A binder to this site on the HPF/RaiA family ribosome-associated protein from Gammaproteobacteria faces a mixed chemical problem. The surface consists mainly of β-strands and an adjoining loop, where leucine and valine side chains lie among histidines, charged groups and exposed backbone. Covering the nonpolar parts risks burying polar groups without a partner. All structures and binding outcomes described here were predicted by computation, and none was measured in an assay.

Target sequence: MHIEINAADGVERSAALDDHIRERLERVERHHGNRLTQIIVHLKDTNARKGGVDKLCGMEARPTGLDPISVHAVDTDIYLAVRDASEKLDRAIEHRLGRQAAGQ

Starting nanobody (VHH) sequence: QVQLVESGGGLVRTGGSLRLSCAASGSGANILLAKWYRQAPGLQREWIATIAFNGLRGYASSVEGRFTGSRENEETVYLYLNNLEPEDTAVYYCEVTVAVGMATYWGQGTQVTVSS

This is the structural model for those sequences.
Amino acid sequence: MHIEINAADGVERSAALDDHIRERLERVERHHGNRLTQIIVHLKDTNARKGGVDKLCGMEARPTGLDPISVHAVDTDIYLAVRDASEKLDRAIEHRLGRQAAGQ
Amino acid sequence: QVQLVESGGGLVRTGGSLRLSCAASGSGANILLAKWYRQAPGLQREWIATIAFNGLRGYASSVEGRFTGSRENEETVYLYLNNLEPEDTAVYYCEVTVAVGMATYWGQGTQVTVSS
Repeated sequence: MHIEINAADGVERSAALDDHIRERLERVERHHGNRLTQIIVHLKDTNARKGGVDKLCGMEARPTGLDPISVHAVDTDIYLAVRDASEKLDRAIEHRLGRQAAGQ
Repeated sequence: QVQLVESGGGLVRTGGSLRLSCAASGSGANILLAKWYRQAPGLQREWIATIAFNGLRGYASSVEGRFTGSRENEETVYLYLNNLEPEDTAVYYCEVTVAVGMATYWGQGTQVTVSS
């Protein structure tokens, strides 16, 4: 499973942030990695000023042969936005793929 | 393409109230985050409020307690301006980030004028 990380203007991309993203996606990879080709992570800081509710994280999972699954989270802290988005993604994939298996 | 329209500005007396509206239209116009700014003549644009889709809110100290942001639905946010004073006179702008592409758009601005 390939992980692509895209940071928009305003987000300082660092090794620490990259490591955090990959660590938070370990559960998603462990649970669903053999059915996904890619996860794309989008980071945005909509206000460079300190202390605002400004940090967005979008995550898109690409299941083999199915439409992409997208989730979003927002927070004052980009690390929390990433954590929240990864948890939403894990649940969204389980719902989509579990439901399809059950409905056959 | 997403388009934004601000409305609700106007002329009010000191102590008055207004409700500003910011409405997004177009494919994928679900608002994740909205921000309100204002710009008085000769001054720099000032951030005043942030409204996140998850319920988080932020306000500049100059307006906290007087202005309240709310989210009407996935495409519309409001800013309630209460206890207005002449120094609140400005053009008010909304900036929204929408779900599709996490793209950011600006409205055209709406004039608020507070008289003595």

Residues are numbered sequentially along each chain, not by an antibody scheme. Each round made substitutions in the reference, the best design up to that point, and was compared with it. Substituted residues always belong to the binder.

## Round 1: Leu32→Gly

Leu32, in CDR1, rested against target Leu56 and His72. The Leu32→Gly variant looked like a far worse predicted binder than the reference. No reliable complex was obtained. Glycine probably left this strand surface uncovered and may also have loosened the loop.

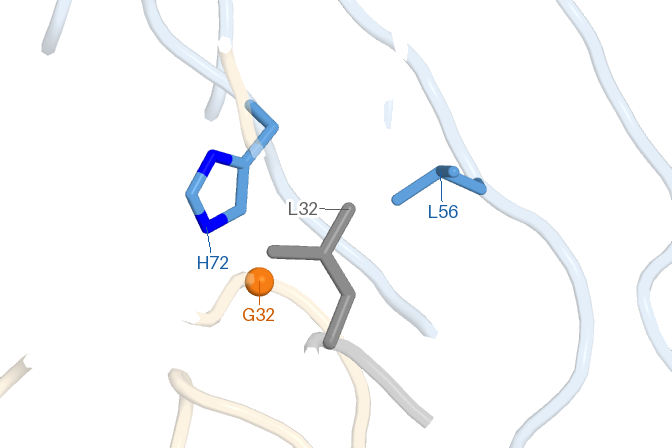
Leu32→Gly near target Leu56 and His72, with the old side chain in gray, the new residue in orange and target residues in blue. Here and below, any dashes link polar atoms that lie close in one sampled model; the discussion ignores those that don't recur across predictions.

## Round 2: Lys35→Arg

Lys35, in CDR1, packed against target Thr46, hydrogen-bonded to its side chain and backbone, and formed a salt bridge with target Asp54. The predicted interaction suffered with arginine. The Thr46 contacts survived but the salt bridge did not, suggesting that the larger guanidinium group fitted less well despite its equal charge.

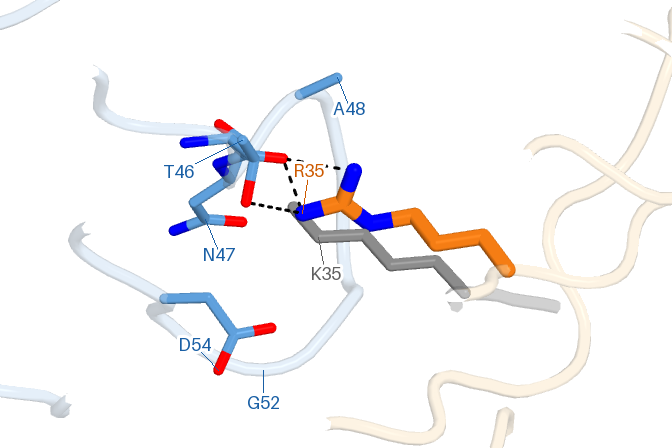
Lys35→Arg with target Thr46, Asn47, Ala48, Gly52 and Asp54.

## Round 3: Arg57→Val

Arg57, in CDR2, only grazed target Val53. In the presence of Arg57→Val, predicted binding appeared diminished. The binder shifted, and valine made marginal contact with target Lys50. Such slight contacts do not explain the decline.

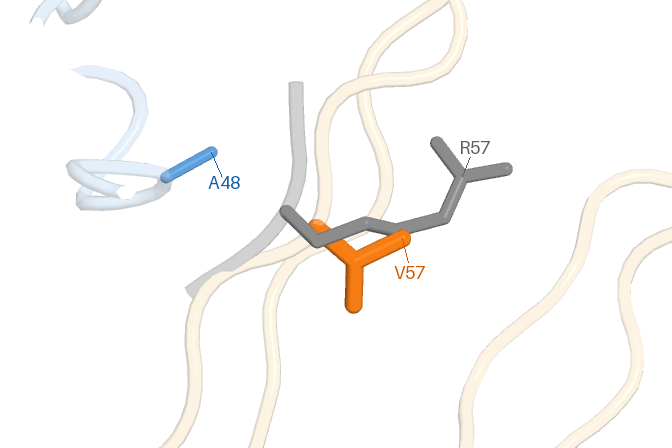
Arg57→Val near target Ala48, with the old binder laid onto the new pose.

## Round 4: Thr97→Phe

Thr97, in CDR3, lay just within reach of target Lys44, Thr46 and Leu56. The phenylalanine variant was predicted to bind far worse than the reference, and it could not be placed with confidence. The space between these residues was probably too small for an aromatic ring.

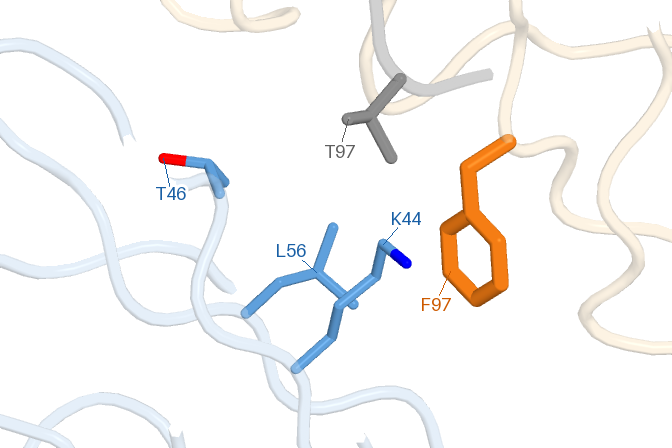
Thr97→Phe with target Lys44, Thr46 and Leu56.

## Round 5: Phe53→Trp

Phe53, in CDR2, lay on target Ala73 and Val74. The modelled interaction suffered with tryptophan, which met target Leu56, His72 and Val74 in a shifted pose. Binder Leu32 lost target Leu56, and binder Lys35 exchanged its hydrogen bonds to target Thr46 for one to the backbone of target Asp45. Binder Trp47 gained contact with target Asn47, and binder Thr50 bonded to the Thr46 backbone. The larger ring seemed to fit only by displacing other useful contacts.

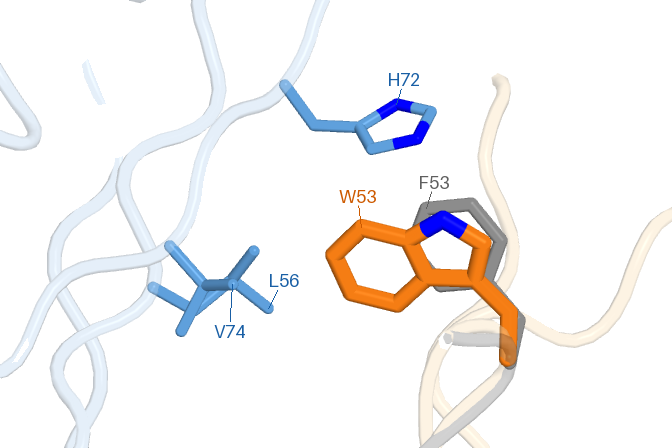
Phe53→Trp with target Leu56, His72 and Val74, the old binder laid onto the new pose.

## Round 6: Lys35→Leu, Gly58→Glu and Gly101→Arg

Lys35 still engaged target Thr46 and Asp54, whereas Gly58 (CDR2) and Gly101 (CDR3) had no stable contacts. With these substitutions, predicted binding appeared enhanced, and the variant became the reference.

Glu58 formed a salt bridge with target Arg49, packed against target Gly52 and Val53, and hydrogen-bonded to the Val53 backbone. Leu35 gave up the lysine's polar bonds and leaned on target Ala48, while Arg101 found no steady partner. Elsewhere, binder Phe53 gained target His72, binder Met102 gained target Leu43, and binder Leu33 lost target Thr46. The glutamate's hold on the loop was a plausible source of the gain, but no substitution was tested alone. The Asp54 salt bridge was dispensable in this combination.

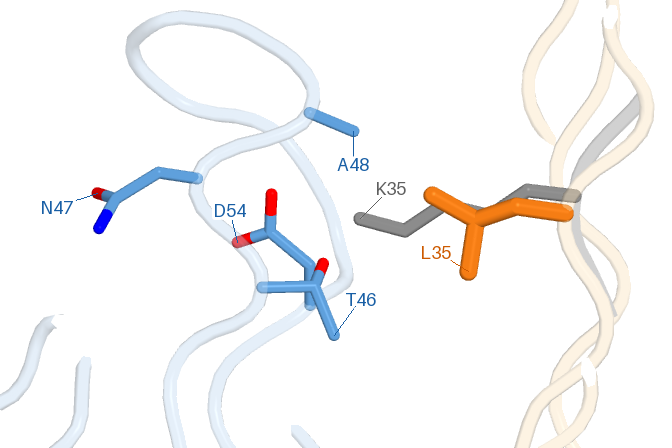
Lys35→Leu with target Thr46, Asn47, Ala48 and Asp54.

## Round 7: Leu32→Phe and Leu56→Lys

Leu32 covered target Leu56 and His72, and the binder's own Leu56, in CDR2, touched target Val53. The double variant looked like a far worse binder in the prediction, with no dependable pose. The ring may have crowded the strands, or lysine may have been unfavorable near the loop bearing target Arg49 and Lys50. The two effects could not be separated.

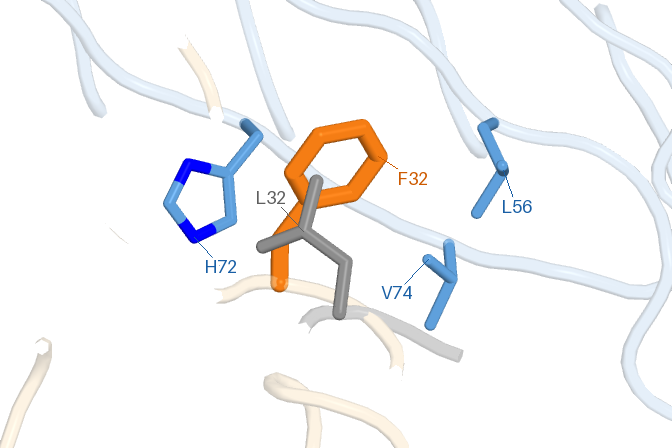
Leu32→Phe with target Leu56, His72 and Val74.

## Round 8: Phe53→Tyr and Thr97→Ser

Phe53 contacted target His72, Ala73 and Val74, and Thr97 now packed against target Leu56. The predicted interaction suffered greatly. Tyr53 kept Ala73 and Val74 and hydrogen-bonded to the His72 backbone and to Lys88 on a target helix. Ser97 only brushed its neighbors, and binder Met102 lost target Leu43. The new hydrogen bonds may not have repaid the cost of desolvating a hydroxyl, or the missing threonine methyl may have loosened the packing.

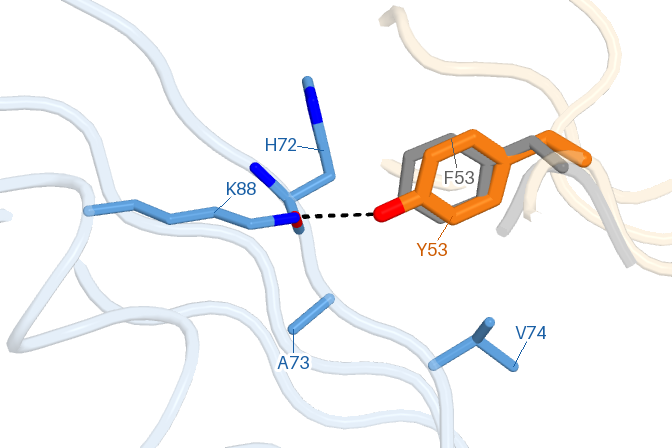
Phe53→Tyr with target His72, Ala73, Val74 and Lys88.

## Round 9: Ala99→Thr and Met102→Ser

In CDR3, Ala99 skimmed target His72, while Met102 spanned target His42, Leu43, Lys44, Leu56 and His72 and formed a backbone hydrogen bond to Lys44. With both substitutions, predicted binding appeared sharply diminished, and no convincing complex emerged. Serine was probably too short and polar to fill the methionine's place, although Thr99 may have contributed.

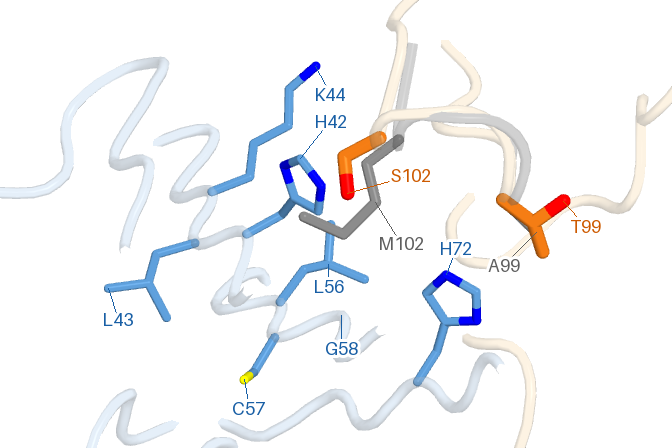
Met102→Ser and Ala99→Thr, laid onto the earlier design's pose, with target His42, Leu43, Lys44, Leu56 and His72.

## Round 10: Glu95→Tyr and Met102→Glu

Glu95, in CDR3, made only glancing contact with target Thr46, and Met102 occupied the patch around target Leu43 and Leu56. The variant was predicted to be a far worse binder, and its placement was uncertain. Burying a carboxylate on that largely uncharged patch was a likely penalty, though the bulk of Tyr95 could also have interfered.

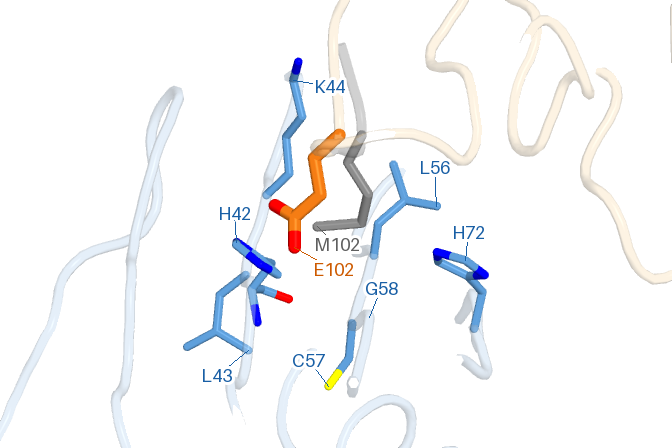
Met102→Glu, laid onto the earlier design's pose, with target His42, Leu43, Lys44, Leu56 and His72.

## Round 11: Leu33→Phe and Thr50→Phe

Leu33, in CDR1, sat against target Asp54, and Thr50, in CDR2, lightly touched target Val53. The computed interaction suffered severely, leaving no trustworthy pose. One or both rings may have been too bulky to sit against this stretch of the target loop.

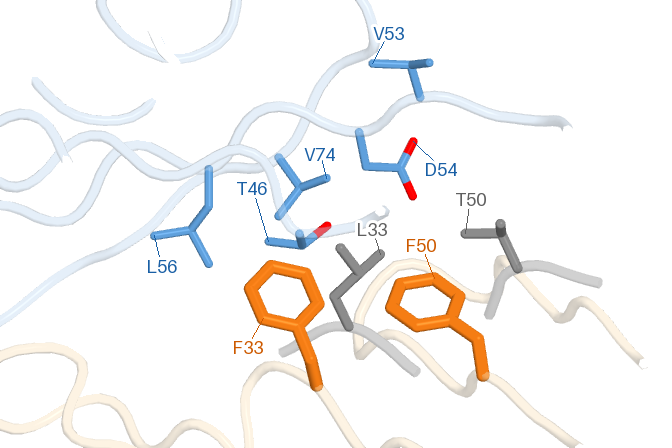
Leu33→Phe and Thr50→Phe with target Thr46, Val53, Asp54, Leu56 and Val74.

## Round 12: Thr97→Asp

Thr97 rested on target Leu56, close to target Lys44. In the presence of Thr97→Asp, predicted binding appeared greatly diminished, and the binder had no well-defined position. Despite the nearby lysine, a charge beside the leucine was probably too costly to desolvate.

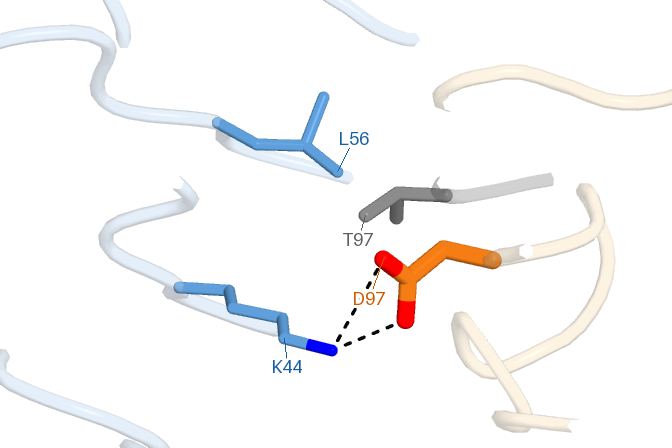
Thr97→Asp with target Lys44 and Leu56.

## Round 13: Thr97→Glu and Thr104→Ala

Thr97 contacted target Leu56, and Thr104, also in CDR3, hydrogen-bonded to target Lys44. The variant looked like a far worse predicted binder than the reference. Glu97 nevertheless formed a salt bridge with Lys44 and packed against target Lys44, Thr46 and Leu56, while Ala104 lost the hydrogen bond. Binder Leu33 regained target Thr46, and binder Phe53 lost target His72. The salt bridge apparently did not offset a partly buried charge, the missing hydroxyl, or both.

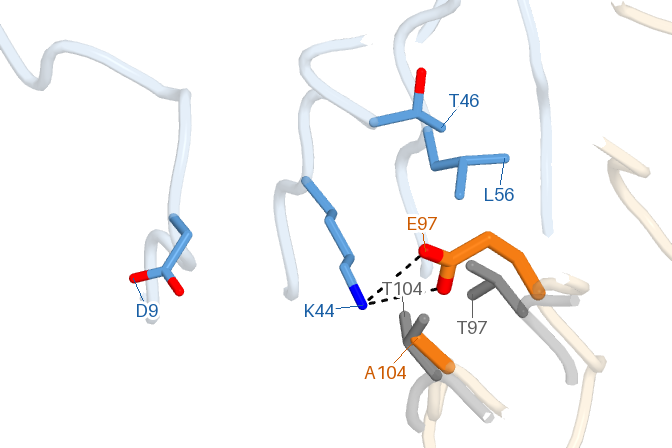
Thr97→Glu and Thr104→Ala with target Asp9, Lys44, Thr46 and Leu56.

## Round 14: Leu32→Phe, Thr50→Ile and Thr97→Lys

Leu32 and Thr97 both met target Leu56, with Leu32 also on target His72, and Thr50 lay at the edge of target Val53. The predicted interaction suffered heavily, and no reliable arrangement was found. Every substitution added bulk, and Lys97 would have brought a positive charge near target Lys44. Any of them could have been responsible.

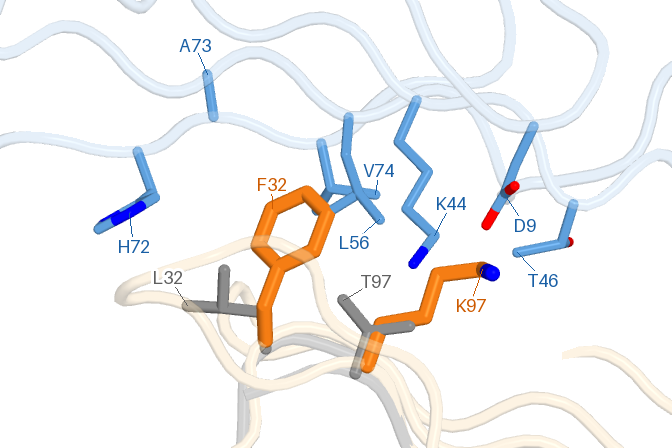
Leu32→Phe and Thr97→Lys, laid onto the earlier design's pose, with target Lys44, Thr46, Leu56, His72 and Val74.

## Round 15: Leu56→Ser and Thr97→Val

Binder Leu56 lay on target Val53, and Thr97 on target Leu56. With this pair, predicted binding appeared enhanced, and the variant replaced the reference.

Ser56 preserved the Val53 contact, and Val97 packed against target Lys44 as well as Leu56. Binder Leu35 moved from target Ala48 to Thr46, binder Met102 reached target Cys57, and binder Asn54 lost its hydrogen bond to the backbone of target Val74. Valine keeps threonine's shape but replaces its hydroxyl with a methyl, which plausibly suited a tight, nonpolar space. Its contribution was not isolated from that of Ser56.

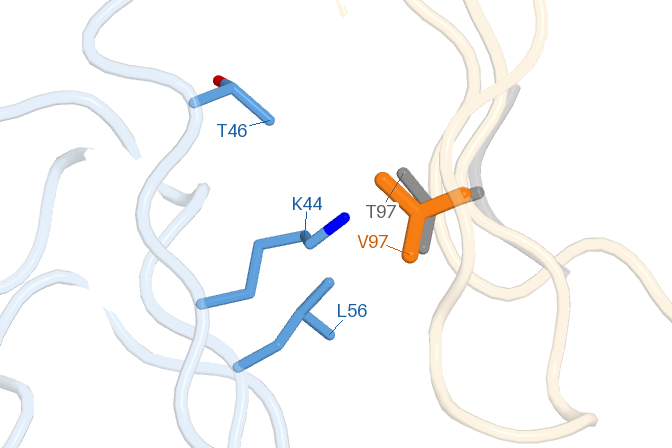
Thr97→Val with target Lys44, Thr46 and Leu56.

## Round 16: Thr50→Leu, Ser56→Ile and Met102→Tyr

Thr50 grazed target Val53, and Ser56 packed against it. Met102 contacted target His42, Leu43, Leu56, Cys57, Gly58 and His72, with its backbone bonded to target Lys44. The triple variant was predicted to bind far worse than the reference.

Leu50 reached target Asp54 and Ile56 stayed on Val53. Tyr102 kept the backbone bond but lost Leu43, Cys57 and His72. Binder Asn54 lost target Val74, Val97 lost target Leu56, and Ala99 lost a backbone hydrogen bond to target His72. The combined bulk may have wedged the surfaces apart.

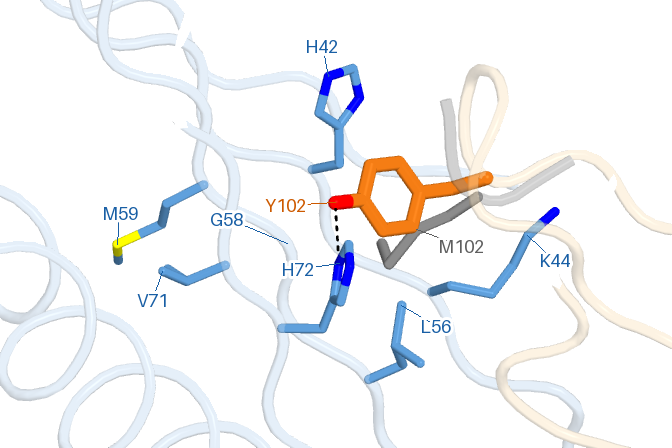
Met102→Tyr with target His42, Lys44, Leu56, Gly58 and His72.

## Round 17: Met102→Leu

Met102 still stretched across the target strands from His42 to His72. The predicted interaction benefited from leucine, and this variant became the reference. Leu102 packed against target His42, Leu43, Lys44, Leu56 and Cys57, and binder Arg101 came to rest on His42. The contacts with target Gly58 and His72 and the backbone bond to Lys44 were no longer seen. A compact, less flexible hydrophobic side chain probably filled the patch more efficiently.

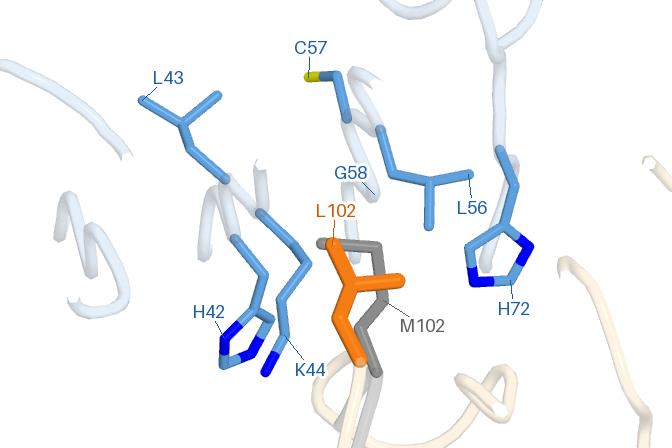
Met102→Leu with target His42, Leu43, Lys44, Leu56, Cys57, Gly58 and His72.

## The final design

The round 17 variant was the best overall. It carried Lys35→Leu, Leu56→Ser, Gly58→Glu, Thr97→Val, Gly101→Arg and Met102→Leu, had a confidently modelled interface, and was predicted to bind far better than the starting nanobody.

Final sequence: QVQLVESGGGLVRTGGSLRLSCAASGSGANILLALWYRQAPGLQREWIATIAFNGSREYASSVEGRFTGSRENEETVYLYLNNLEPEDTAVYYCEVVVAVRLATYWGQGTQVTVSS

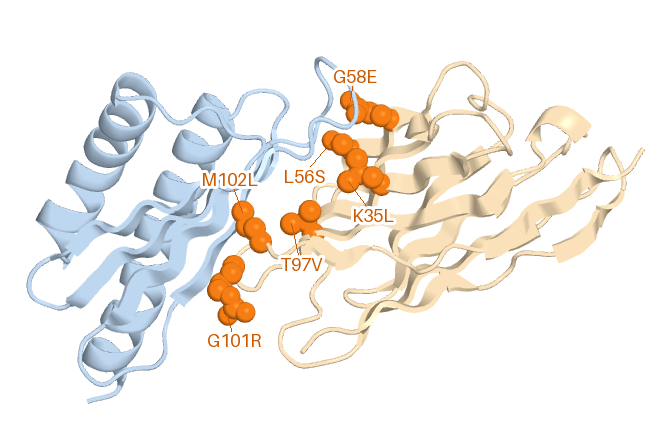
The final complex, with the target in pale blue, the binder in pale orange and side chains that differ from the start as orange spheres.

## What the target wants from a binder

The predictions favored moderately sized aliphatic side chains around target Leu56: leucine at binder positions 32, 33 and 102, and valine at 97. Phenylalanine at binder position 53 covered target His72 to Val74 and was preferred to tryptophan.

Polar contacts flanked this core. Binder Glu58 paired with target Arg49 and the Val53 backbone, Thr104 bonded to target Lys44, and the Ala99 backbone bonded to target His72. Along the target loop, binder Leu35, Ser56 and framework Trp47 supplied further packing, and binder Arg57 was better retained than replaced by valine.

The predictions disfavored glycine at binder position 32 and an aromatic ring or acidic group at 97. With less certainty, because the substitutions came in groups, they also disfavored larger residues at 32, 33 and 50 and polar, charged or aromatic ones at 102. They favored a close nonpolar fit on the strands over added hydrogen bonds or salt bridges there, with charge pairing placed on the loop.